# Mutations at the interface of a minibinder and a GNAT acetyltransferase

The target is a GNAT family N-acetyltransferase from a Solirubrobacterales bacterium. Its binding site spans a helix, several strands and their neighboring loops, and combines a hydrophobic patch with acidic side chains and accessible backbone groups. The binder is a 65-residue miniprotein. All structures and binding effects described here are computed predictions, not experimental measurements.

Target sequence: MIARVNIRNAAQAEAPVLEELQRRSSDVWEQYREQLAAHPDAIELPQAFVDNKWVRVAVDVEGTPVGFSVVIPTDGPVHELDGLFVEPRHMSSGVGRALIEDAAARASAQGAEALEVTVGPAQGFYERVGFTLIGAAQTRFGPAVRMRRDLQQ

Starting binder sequence: NLILRVYERLRERFPDSETVDRVIRRFEEWLEENGGERSWAQVYDDGGEYIIRVKDDRIVIRRRR

The starting binder meets the target mainly through three strands and the loops around them. Each candidate is made from the parent, meaning the best design so far, and is compared with it. Mutations carry forward only when a candidate becomes the new parent.

## The outer strands and adjoining loops

The first candidate changes binder serine 39 to histidine and tryptophan 40 to glutamine, and computed binding goes down. In the parent, both residues hydrogen-bond to target Glu44 where a loop enters the first strand, and Trp40 also rests against target Pro46 and Ala48. The candidate cannot be placed reliably on the target. Loss of the broad indole surface is a plausible cause, although the two mutations are not separated.

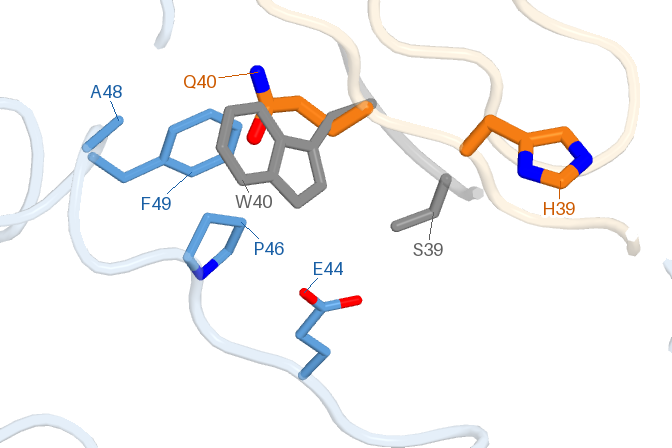
Serine 39 to histidine and tryptophan 40 to glutamine, with old side chains in gray, new ones in orange, and target Glu44, Pro46, Ala48 and Phe49 in blue. In every panel, a dashed line is a polar contact in that particular model; only those that persist from model to model count as bonds in the text.

Mutating arginine 38 to alanine, in the same loop, is predicted to improve binding. Neither side chain makes a lasting contact with the target, so the contacts do not explain the gain. This candidate becomes the parent.

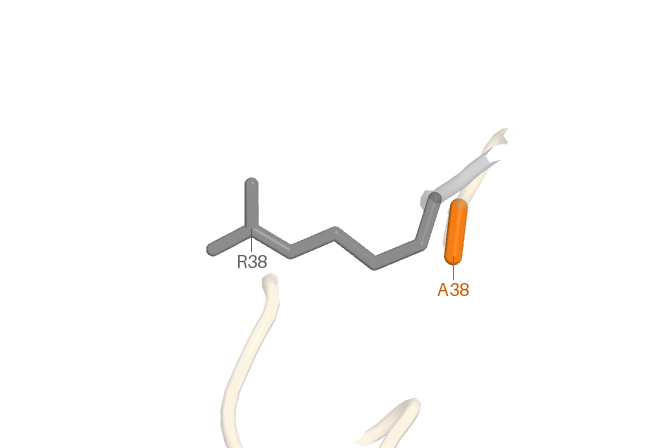
Arginine 38 to alanine, with no target residue near enough to show.

Serine 39 to threonine, paired with arginine 63 to valine in the third strand, leaves computed binding about the same. Threonine retains a hydroxyl group and the hydrogen bond to target Glu44. Arg63 only grazes target Asp75, whereas Val63 bonds to it through the backbone. Elsewhere, binder Asp57 gains a backbone hydrogen bond with target Gln138, and binder Arg62 loses its packing against target Thr74. The parent is retained.

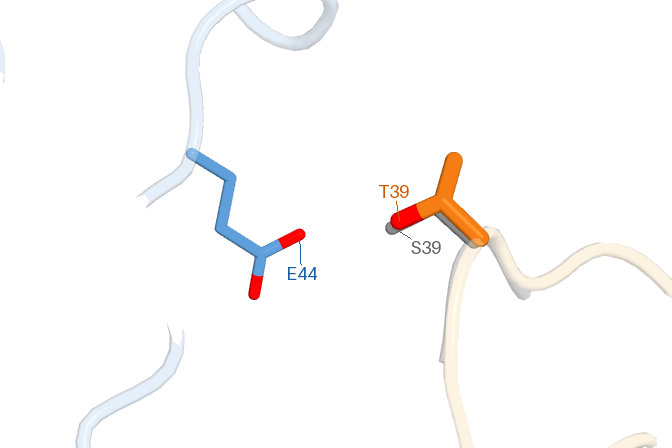
Serine 39 to threonine beside target Glu44.

With arginine 62 to alanine and arginine 65 to glutamine, the candidate comes out far ahead in the prediction. From the third strand, Arg62 lies against target Trp54, Pro73 and Thr74, hydrogen-bonds to the Pro73 backbone and forms a salt bridge with Asp75. Ala62 keeps only the Trp54 contact. Terminal residue 65 has no persistent partner in either form, while binder Asp57 gains a backbone-to-backbone hydrogen bond with target Gln138.

A methyl group may suit the surface beside Trp54 better than a long, charged chain that is costly to immobilize and strip of water. The gain cannot be assigned to either mutation alone, and both pass into the new parent.

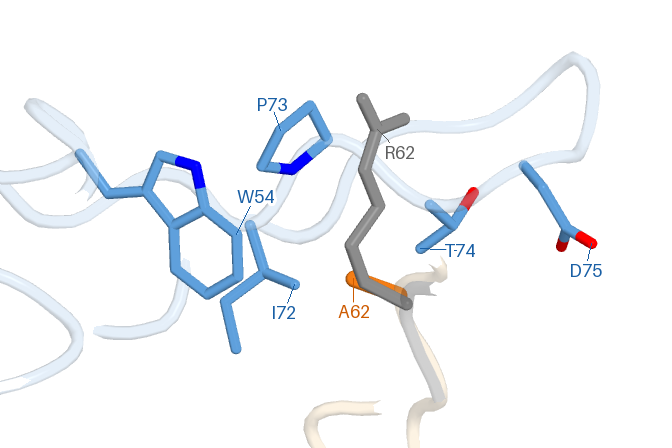
Arginine 62 to alanine among target Trp54, Ile72, Pro73, Thr74 and Asp75.

## The second strand, its turn and the tail

Computed binding falls sharply when arginine 53 is mutated to tyrosine. In the parent, this second-strand arginine packs against target Phe49 and Ile72 and forms a salt bridge with Asp82. The tyrosine candidate has no dependable modelled pose. Arginine probably fits because it offers both a flexible hydrocarbon stem and a positive tip, whereas tyrosine is rigid and neutral.

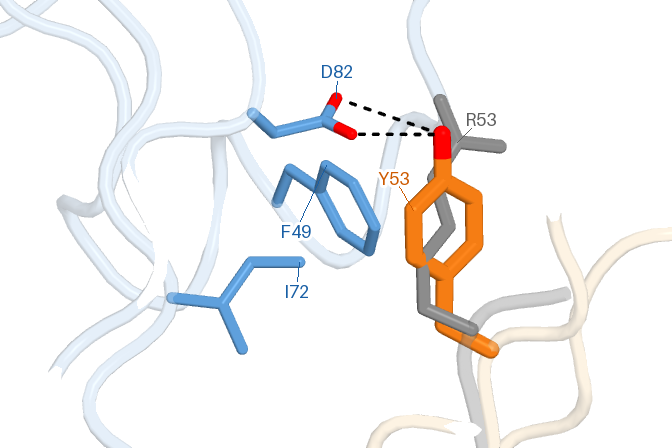
Arginine 53 to tyrosine with target Phe49, Ile72 and Asp82.

A candidate combining arginine 53 to histidine with aspartate 57 to asparagine comes out far behind in the prediction. His53 still touches target Phe49 and Ile72, but a hydrogen bond replaces the salt bridge to Asp82. In the binder's turn, Asp57 packs against target Gln138 and hydrogen-bonds to its backbone, while Asn57 only brushes that residue. Either loss could contribute.

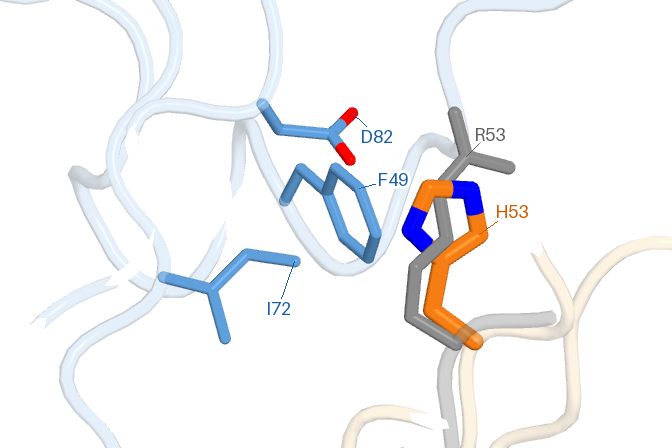
Arginine 53 to histidine with target Phe49, Ile72 and Asp82.

In the binder's tail, arginine 64 to lysine makes no appreciable difference to predicted binding. Both long, positive side chains lie against target Asn52 and hydrogen-bond to it, consistent with a conservative exchange. The parent keeps Arg64.

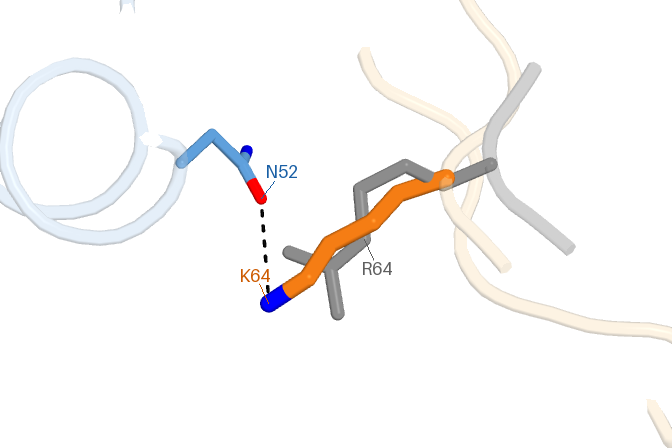
Arginine 64 to lysine beside target Asn52.

Together, glutamate 49 to serine and arginine 53 to histidine are predicted to impair binding severely. Binder Glu49, in the second strand, has a marginal contact with target Asn52 that serine lacks. His53 again preserves the packing on target Phe49 and Ile72 but offers Asp82 only a hydrogen bond. Binder Lys55 gains packing against that aspartate, and binder Asp57 loses its backbone-to-backbone bond with target Gln138. Histidine is mostly uncharged at neutral pH, so the missing salt bridge is a likely weakness of both histidine candidates.

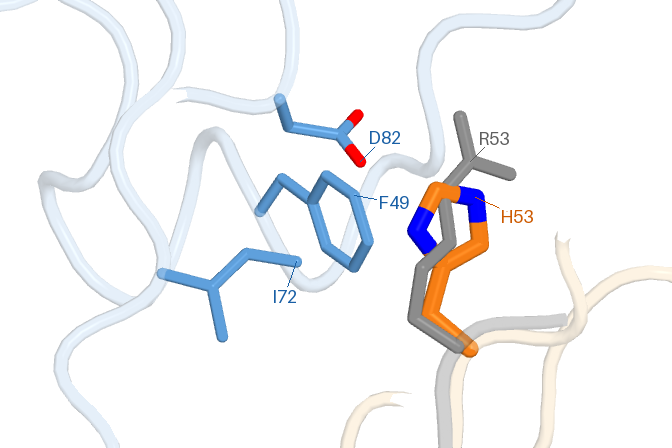
Arginine 53 to histidine, shown against target Phe49, Ile72 and Asp82.

Arginine 53 to aspartate sends computed binding steeply down, and no reliable complex emerges. The shorter side chain has little hydrocarbon to offer target Phe49 and Ile72, and its negative charge would be expected to repel Asp82.

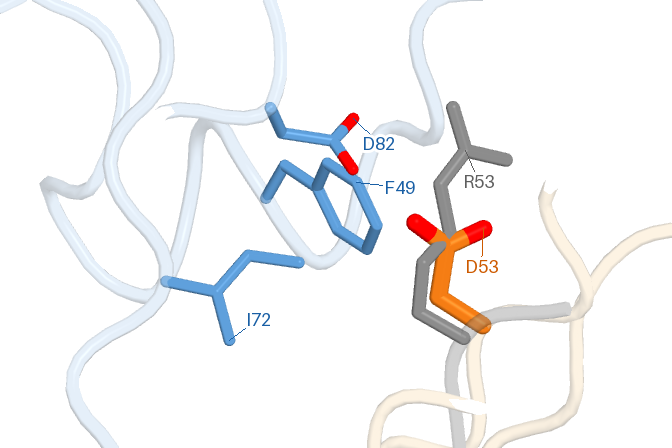
Arginine 53 to aspartate near target Phe49, Ile72 and Asp82.

Changing aspartate 56 to glutamate and aspartate 57 to tyrosine, both in the turn, puts the candidate far behind in the prediction. Glu56 keeps the contact with target Thr139 and the hydrogen bond to the Arg140 backbone, and adds packing against Arg140. Tyr57 lies against target Ala137 and Gln138 but loses the hydrogen bonds to the Gln138 backbone. The added packing apparently does not compensate for those bonds, though either mutation may be responsible.

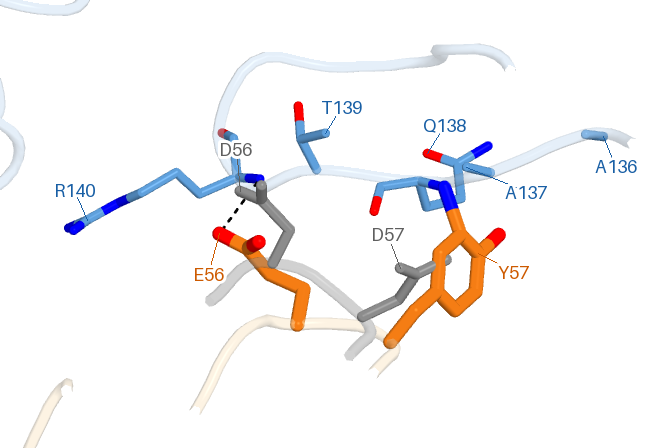
Aspartate 56 to glutamate and aspartate 57 to tyrosine along target Ala136, Ala137, Gln138, Thr139 and Arg140.

## The helices and the face of the sheet

Computed binding goes up with arginine 9 to lysine in the first helix and valine 23 to leucine in the second. Neither position holds a steady contact with the target before or after mutation. An effect on the binder's own fold is possible, but the interface gives no explanation. Both mutations are carried into the new parent.

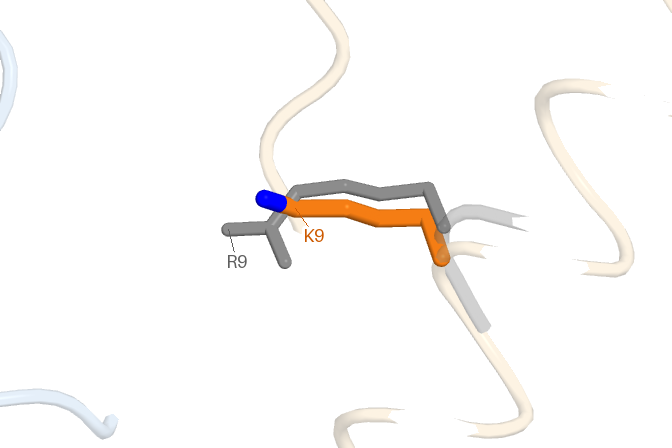
Arginine 9 to lysine, with no target residue close enough to appear.

Arginine 53 to asparagine, together with alanine 62 to tyrosine, is predicted to impair binding greatly. The candidate's placement is uncertain, so its contacts cannot be read. Asparagine lacks the reach and charge with which Arg53 engages target Phe49, Ile72 and Asp82, and tyrosine may crowd the spot where Ala62 meets target Trp54.

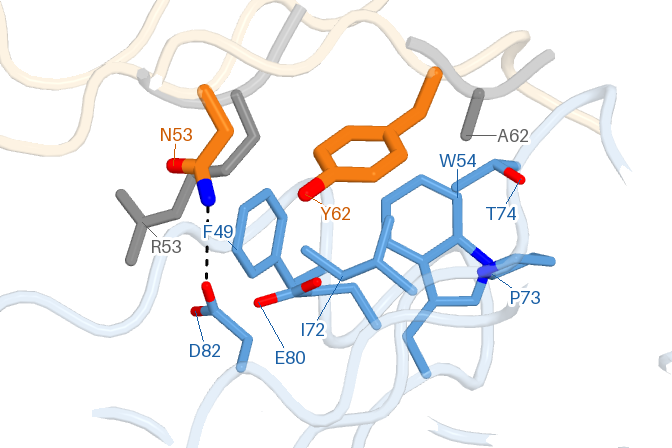
Arginine 53 to asparagine and alanine 62 to tyrosine with target Phe49, Trp54, Ile72, Pro73, Thr74, Glu80 and Asp82.

The candidate with glutamate 18 to glycine comes out about level with the parent in the prediction. This second-helix position has no sustained target contact with either residue, and the mutation is not kept.

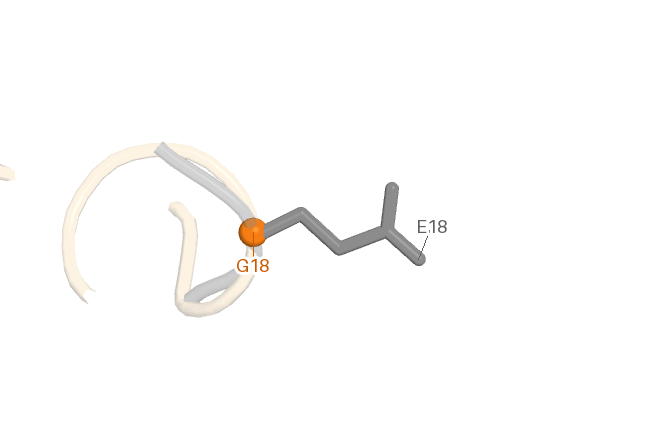
Glutamate 18 to glycine, with no target residue within drawing range.

On the current parent, arginine 53 to tyrosine causes a large drop in computed binding. As before, no trustworthy pose replaces the one in which arginine spans target Phe49, Ile72 and Asp82. The helix mutations inherited since the earlier tyrosine candidate evidently do not relax this preference.

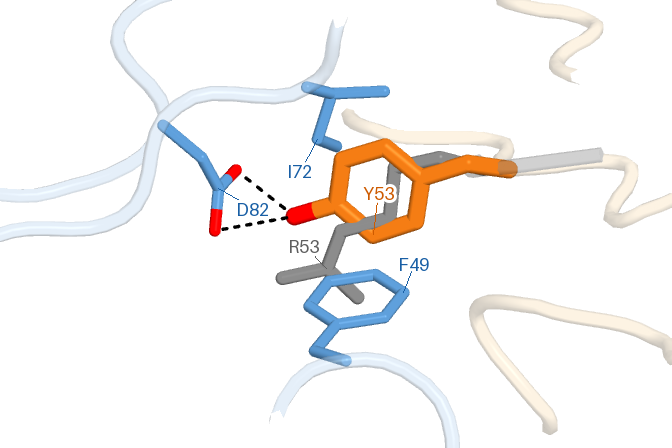
Arginine 53 to tyrosine beside target Phe49, Ile72 and Asp82.

Pairing glutamine 42 to isoleucine with lysine 55 to glutamine lowers computed binding. First-strand residue 42 only skims target Ala48 in either form. On the second strand, Lys55 forms a salt bridge with target Asp82 and hydrogen-bonds to its backbone, whereas Gln55 offers only a neutral hydrogen bond to Asp82. The lost charge pair is the likelier cause, although it is not tested alone.

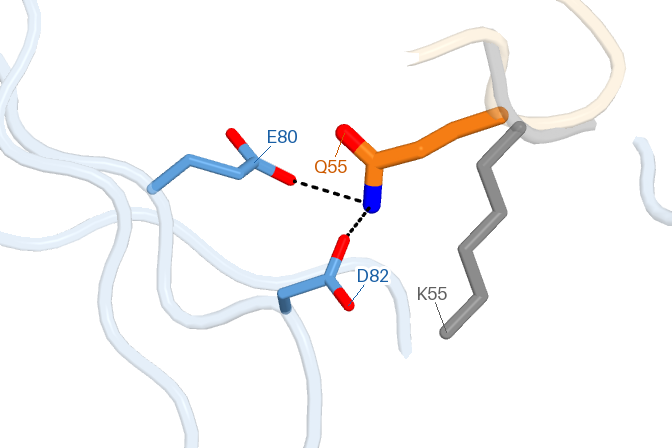
Lysine 55 to glutamine near target Glu80 and Asp82.

With arginine 53 to phenylalanine, the candidate lands far behind in the prediction and has no well-defined pose. A phenyl ring could in principle suit target Phe49 and Ile72, but it cannot pair with Asp82. Hydrophobic character alone appears insufficient here.

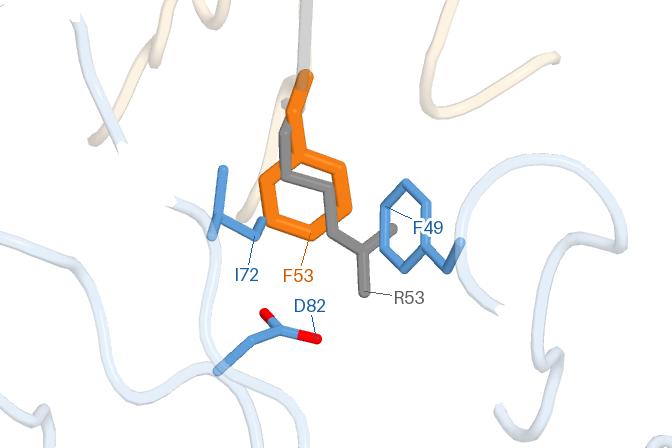
Arginine 53 to phenylalanine with target Phe49, Ile72 and Asp82.

## The third strand and its surroundings

Mutating arginine 64 to alanine raises computed binding. In the current parent, Arg64 makes only glancing contact with target Asn52, as does the alanine that replaces it, but neighboring binder Gln65 now packs against Asn52. A short side chain may let the tail settle more closely, which would also fit the lack of change with the long lysine. This candidate becomes the parent.

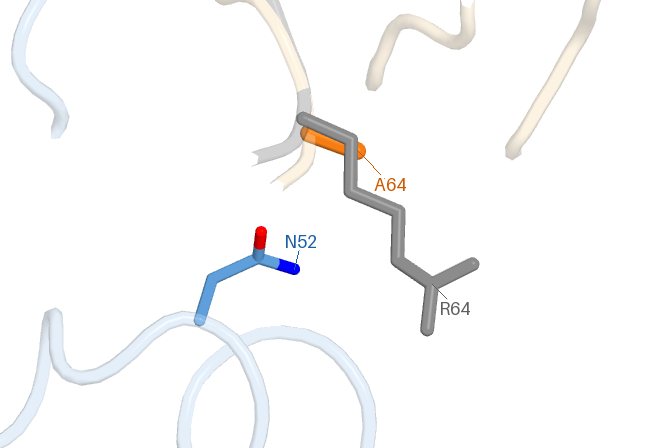
Arginine 64 to alanine beside target Asn52.

Arginine 13 to tyrosine in the first helix and isoleucine 61 to tyrosine in the third strand are jointly predicted to impair binding. Tyr13 keeps the packing against target Asp75 but loses the salt bridge. Tyr61 packs against and hydrogen-bonds to Asp75, which Ile61 scarcely reaches. Binder Val60 and Ala62 also gain contacts with target Thr74 and Pro73, respectively. One reading is that the charge pair is worth more than these additions, though a cost from Tyr61 itself cannot be excluded.

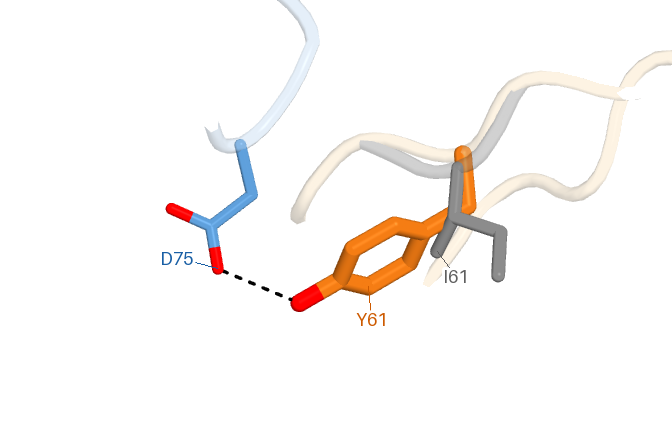
Isoleucine 61 to tyrosine beside target Asp75.

When aspartate 57 to glutamate is combined with alanine 62 to glutamate, computed binding drops sharply and the pose becomes unreliable. The extra methylene at position 57 may disturb the turn's hydrogen bonds to target Gln138. Glu62 would put a charge where alanine touches target Trp54, on a site that already carries several acids. The two effects cannot be told apart, and the parent stands.

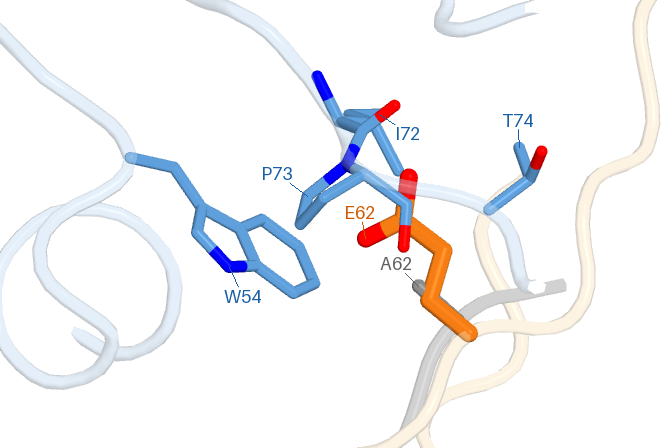
Alanine 62 to glutamate, overlaid on the parent's pose, with target Trp54, Ile72, Pro73 and Thr74.

## The whole interface

The best design carries arginine 9 to lysine, valine 23 to leucine, arginine 38 to alanine, arginine 62 to alanine, arginine 64 to alanine and arginine 65 to glutamine. It comes out far ahead of the starting binder in the prediction, and its interface is modelled with confidence.

Final binder sequence: NLILRVYEKLRERFPDSETVDRLIRRFEEWLEENGGEASWAQVYDDGGEYIIRVKDDRIVIARAQ

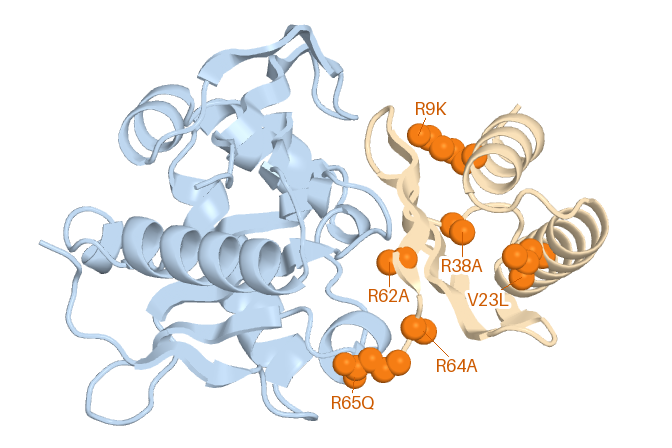
The final complex, with the target in pale blue, the binder in pale orange and side chains that differ from the start as orange spheres.

The predictions favor positive side chains where they meet the target's acids. The clearest case is binder Arg53, which covers target Phe49 and Ile72 while pairing with Asp82. Every candidate that replaces it, whether with an aromatic, neutral polar or acidic residue, falls far behind. Paired mutations give more tentative support to binder Lys55 against target Asp82 and binder Arg13 against target Asp75.

With the same caution, the predictions favor Asp57 in the turn along the target's Gln138 backbone, a small hydroxyl residue at binder position 39 beside target Glu44, and Trp40 over target Pro46, Ala48 and Phe49. Binder Ile51 and Val60 supply further hydrophobic contact, and binder Arg58 pairs with target Glu80, but these three positions are untested.

Around this core, the favored design has alanine at binder positions 38, 62 and 64, and a neutral Gln65 against target Asn52. Bulky or charged residues at position 62 and replacements for Asp57 look best avoided, although each is tested only alongside another mutation. Overall, the predictions favor trimming long side chains at the rim while preserving the central salt bridges and backbone hydrogen bonds, even where a replacement offers more packing.